# Binder changes against a fibronectin type-III domain-containing protein

The target was a fibronectin type-III domain-containing protein from Geobacteraceae.

Target sequence: MPKPKTAFPRNVFELLTLARRVKESVFNSPHYQQRSAEFEQDLQRLSEGVDRLQKARDESQTRDTLKIAFRDKTRDEVCVILGRIAKHVELAARSDLAVLQSSGFELIAQVKAKRPLSSQPLPAPALTVKHGRVSGTLVANAKPVPGAASYEFRITDSDPTISENFRPFGTFAHGTHITIPDRTPGRTYSVIARCIGTAGPGAWSSPFTLMSL

Starting minibinder: SEEELEQEMLEEFKRSFLDTIDVEPLDEAYEDYLEIAKDHEQTPKFIQEFIDFYKEVKAIDDELRGN

Every structure and binding outcome here was computed rather than measured.

## Helix 1 and its neighbours

With R15Q/S16G, predicted binding went up. Binder R15 had formed a salt bridge with target E14; Q15 hydrogen-bonded to it instead and also rested against target H174. Binder G16 lost the serine's hydrogen bonds to target H174 and T176, while binder Y33 gained one to T176. The smaller residues may have let the helix settle differently, though neither was tested alone. This design became the current lead.

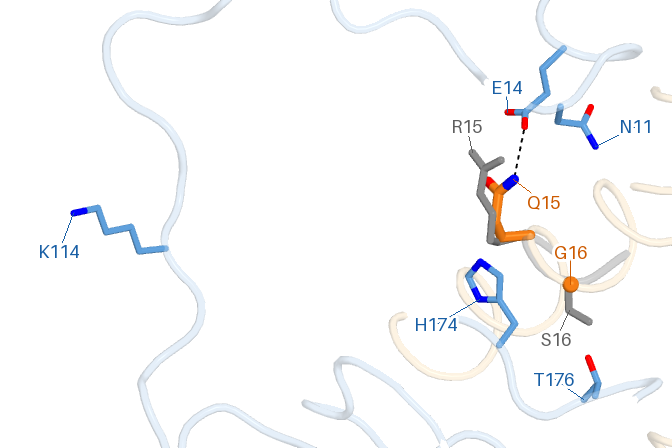
R15Q/S16G near target E14, H174 and T176, with old side chains gray, new ones orange and target residues blue. Each close-up shows one of several predicted models, with close polar atoms joined by dashes; the text follows the consensus of the predictions, so the two can differ.

Checked in silico, M9S/Q42Y looked like a downgrade. Binder M9 had lain across target K143, P144 and P146, whereas the short serine only grazed P144. Binder Y42 gained contact with target K143, apparently too little to replace the methionine's nonpolar cover over the prolines. Neither change was kept.

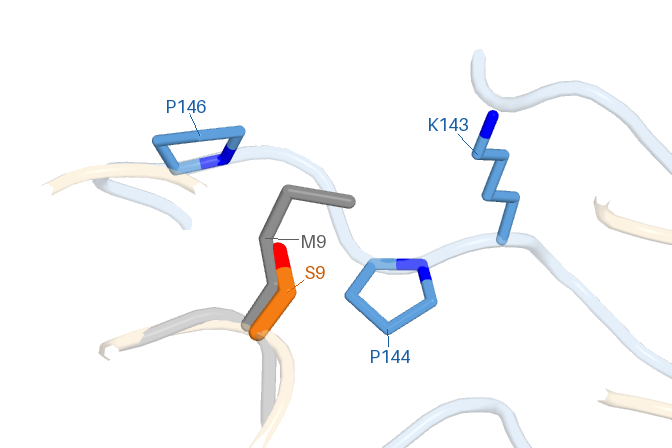
M9S beside target K143, P144 and P146.

Predicted binding after I36E/L64W was reduced. Binder I36 had packed against target N141 and T176; glutamate instead hydrogen-bonded to N141 and H177. On helix 3, W64 reached further across the target, adding T17 and Q54, but lost a backbone hydrogen bond to target R20. Partly burying a charge or accommodating the large ring may have cost more than these contacts returned. The current lead stayed.

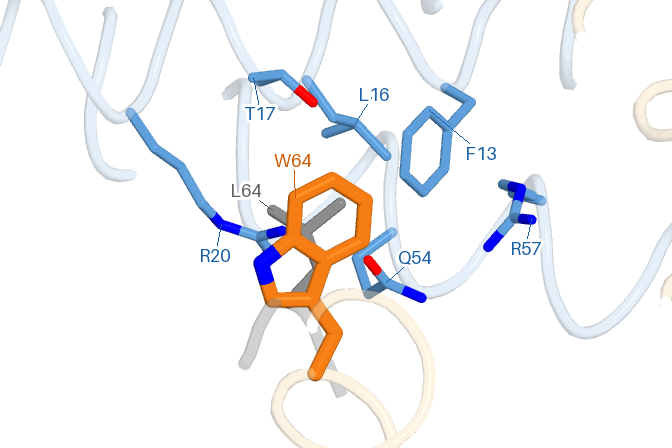
L64W among target F13, L16, T17, R20 and Q54.

## Around target N141 to Y151

For the modelled complex, E12Q/H40F was affinity-enhancing. On helix 1, Q12 kept the hydrogen bond to target Y151 and added one to the backbone of target V145, plausibly because an amide can donate hydrogen bonds where a carboxylate cannot. On helix 2, F40 gave up histidine's bond to the target N141 backbone but extended its packing to target A126. Both changes were carried forward.

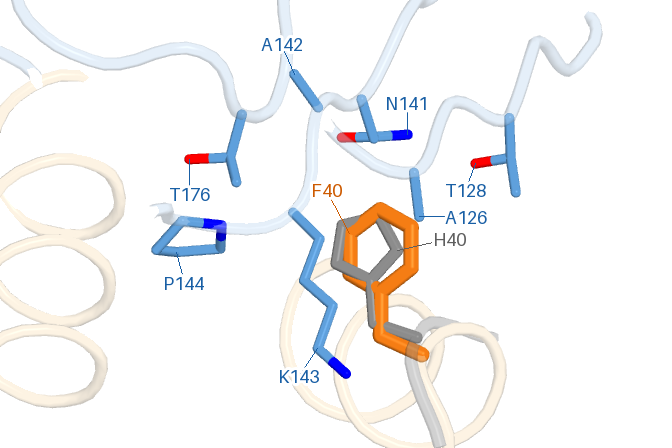
H40F against target A126, N141, A142 and K143.

Introduced into the current lead, E8I/I36K was a large setback for predicted binding. Binder E8 had touched target P146, paired with R115 and hydrogen-bonded to the G147 backbone; isoleucine made no lasting contact. Binder K36 hydrogen-bonded to target N141 but lost the packing there and on T176. Binder Q12 also let go of target P144 and V145, suggesting that both helices had loosened. The pair was dropped.

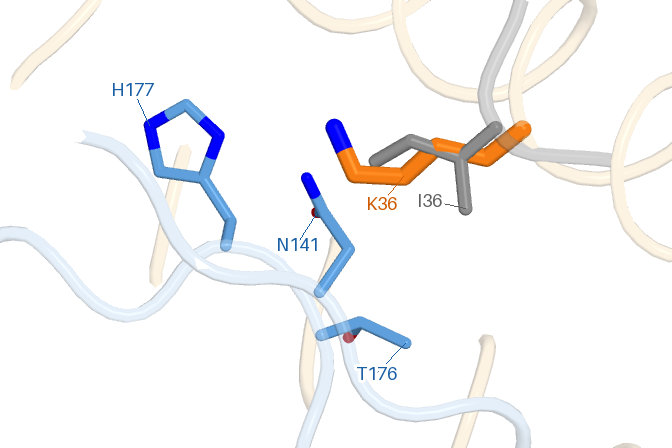
I36K near target N141, T176 and H177.

With I21L/Q42M, computed binding rose. At binder position 21, leucine still leaned on target F13, although a backbone hydrogen bond to target Q61 disappeared. In the loop after helix 2, M42 lay against target K143, which glutamine had only brushed. Methionine may suit the hydrocarbon stem of that lysine, but its share of the gain was not isolated. Both changes joined the current lead.

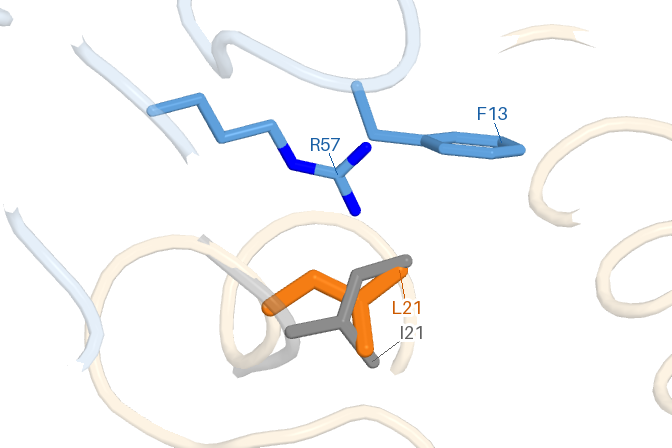
I21L beside target F13 and R57.

## The start of helix 1 and the target's proline loop

In silico, L5A/E35D looked like a wash. Alanine preserved binder position 5's contact with target P146. On helix 2, the shorter D35 lost the salt bridge to target K130, perhaps tolerably because binder D39 also paired with that lysine. The current lead was retained.

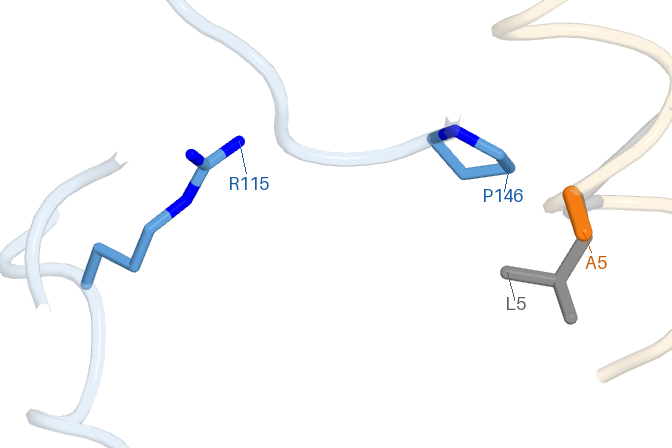
L5A near target R115 and P146.

Binding after E4H/Q12L was predicted to be lower. Binder position 4 had no stable contact with either side chain. L12 still touched target P144 but could not make glutamine's hydrogen bonds to target V145 and Y151, making it the likelier cause. Neither change was adopted.

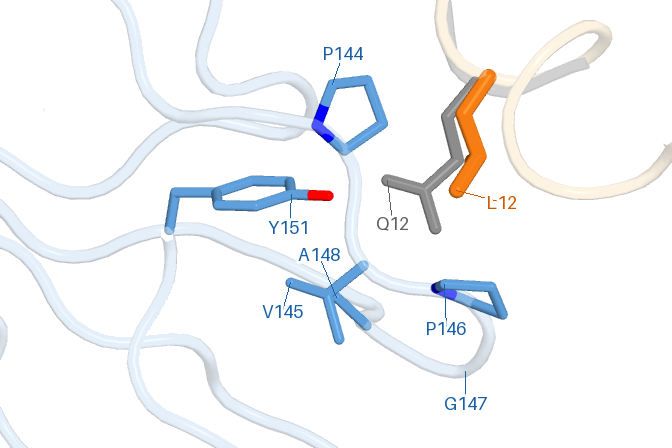
Q12L beside target P144, V145 and Y151.

In the computed complex, Q12L/D61M was affinity-reducing. Binder L12 again lacked both hydrogen bonds. On helix 3, M61 stayed against target F13 but forfeited aspartate's salt bridge to target R57. Two declines sharing Q12L pointed toward a need for polar chemistry at position 12, although the missing bridge could also have mattered. The current lead stood.

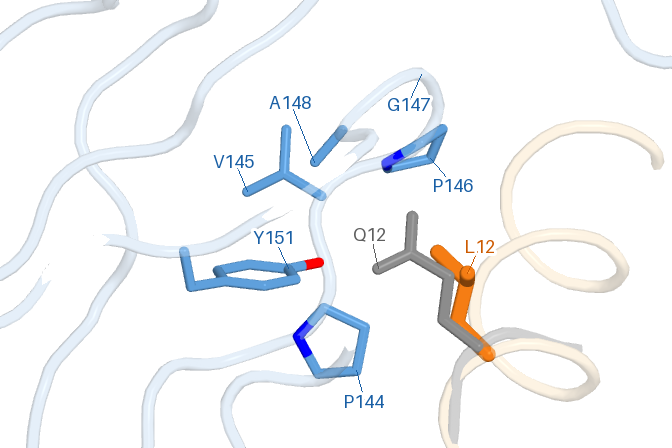
Q12L with target P144 through A148 and Y151.

Introduced into this binder, E8Y/V57Q was a major setback for modelled binding. Y8 spread over target K114, R115, P116 and P146, and its hydrogen bond went to the backbone of A148 rather than G147. Meanwhile, binder Q12 lost both hydrogen bonds, so the bulky ring may have disturbed the helix's fit. On helix 3, Q57 put a polar amide against target F13, where valine had offered a nonpolar surface. Both changes were discarded.

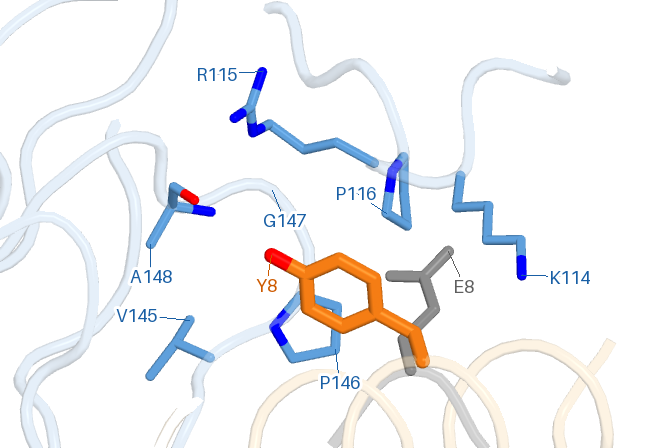
E8Y among target K114, R115, P116, P146, G147 and A148.

## Helix 2, its loops and the interface edges

With D39H/M42E, predicted binding went down. Binder H39 touched target T128 in place of aspartate's salt bridge to target K130, although binder D32 picked up that lysine. Binder E42 scarcely reached target K143 despite their opposite charges, so methionine's packing was lost with no salt bridge in return. The current lead remained.

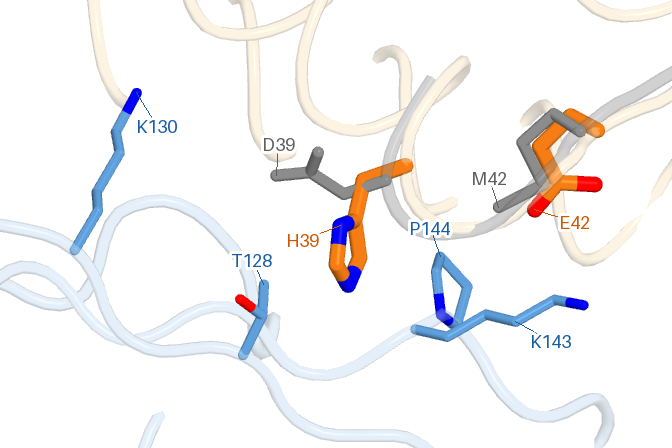
D39H/M42E near target T128, K130 and K143.

Checked computationally, Y33W/F40L looked like a step down. Binder W33 still lay against target T176 and H177 but lacked tyrosine's hydrogen bond to T176. Binder F40 had spanned target A126, T128 and N141 through K143, whereas leucine reached only K143. A flat ring probably covered these strands better, though either change could have contributed. Neither was kept.

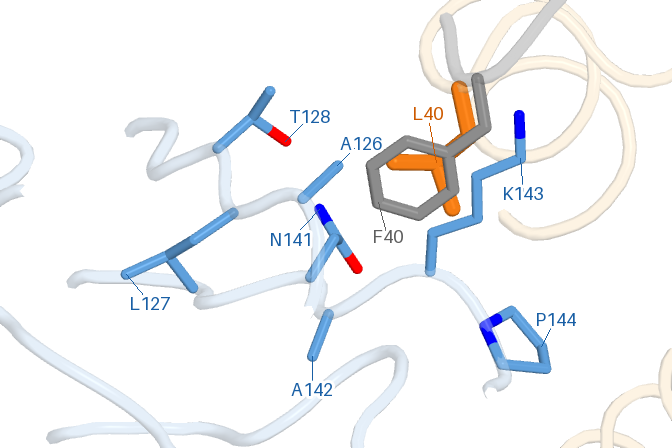
F40L beside target A126, T128, N141, A142 and K143.

Predicted binding after L5E/R65K was essentially unchanged. Binder E5 touched target P146 as leucine had. On helix 3, K65 lost arginine's salt bridge to target D58 but also escaped the nearby positive charge of target R57, effects that may have cancelled. The current lead was not replaced.

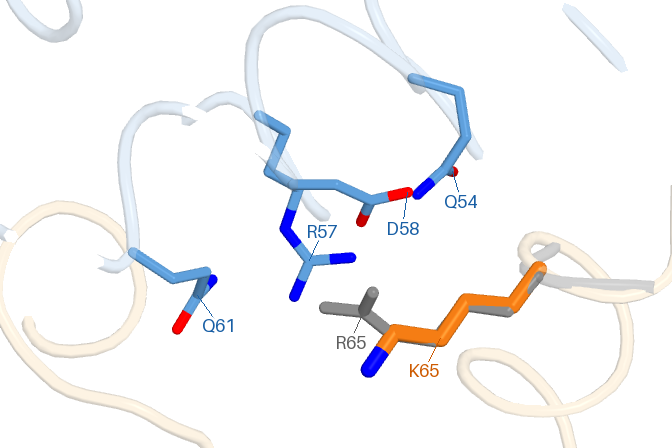
R65K near target Q54, R57 and D58.

For the modelled complex, P25Y/E28S was about affinity-neutral. In the loop before helix 2, Y25 packed against target Q61 and hydrogen-bonded to its backbone, where proline had made little contact. Binder S28 lost glutamate's salt bridges to target R63 and R133, while binder E24 gained one to R63. Gains and losses seemingly balanced, and the pair was set aside.

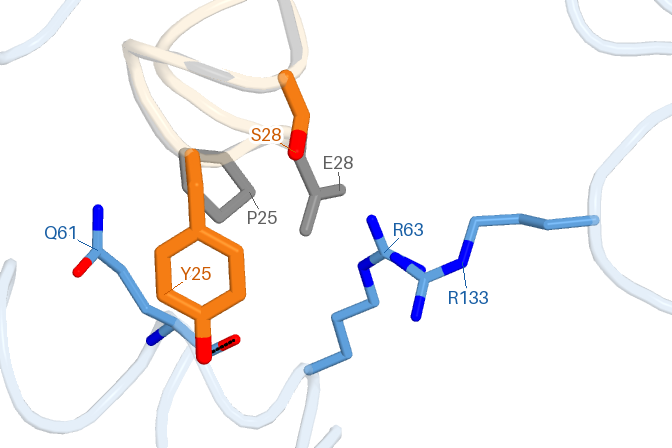
P25Y/E28S with target Q61, R63 and R133.

Introduced into the current lead, E24D/F40V was a setback for predicted binding. Binder E24 had engaged target R133 and H177; the shorter aspartate paired with target R63 instead. Binder V40, like leucine before it, reached only target K143, again consistent with a need for a broad ring. These changes were not retained.

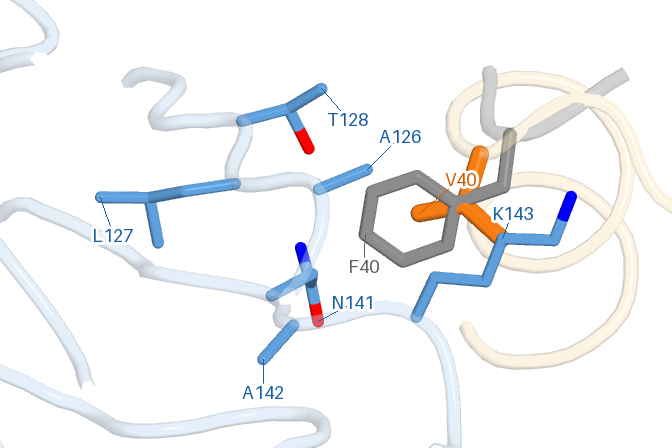
F40V near target A126, T128, N141 and K143.

## The whole interface

The best design carried E12Q/R15Q/S16G/I21L/H40F/Q42M and was predicted to bind far better than the starting minibinder, with a confidently modelled interface.

Final sequence: SEEELEQEMLEQFKQGFLDTLDVEPLDEAYEDYLEIAKDFEMTPKFIQEFIDFYKEVKAIDDELRGN

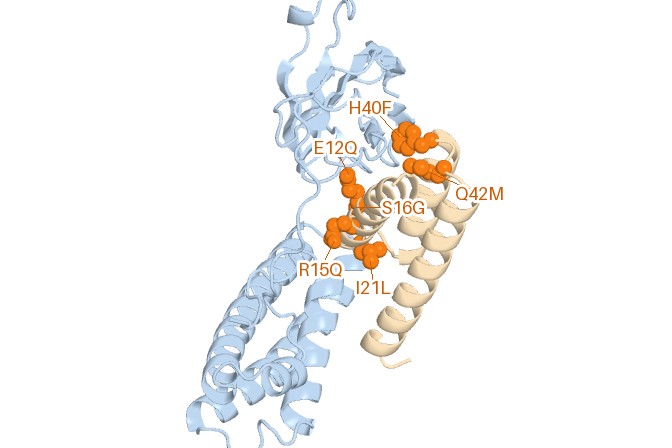
The final complex, with the target pale blue, the binder pale orange and side chains that differ from the start as orange spheres.

Because changes came in pairs, preferences at single positions remained inferences. On binder helix 1, the predictions favored a long nonpolar M9 over target P144 and P146, flanked by E8 and Q12, which hydrogen-bonded to that loop's backbone. Q15 and G16 were favored together. Along helix 2 and the following loop, they favored hydrogen-bonding Y33, nonpolar I36, aromatic F40 across the target's strands and M42 against target K143.

Target F13 was met by nonpolar binder residues L18, L21, V57, I60 and L64, while acidic binder residues E24, D39 and D61 paired with target R133, K130 and R57, respectively. Binder positions 5, 25, 28, 35 and 65 tolerated the changes tried.

The predictions argued against a charge at binder position 36, a smaller aliphatic residue at 40, serine at 9, leucine at 12, and isoleucine or tyrosine at 8. They favored preserving close nonpolar packing and well-placed hydrogen bonds over adding bulk that merely touched more of the target.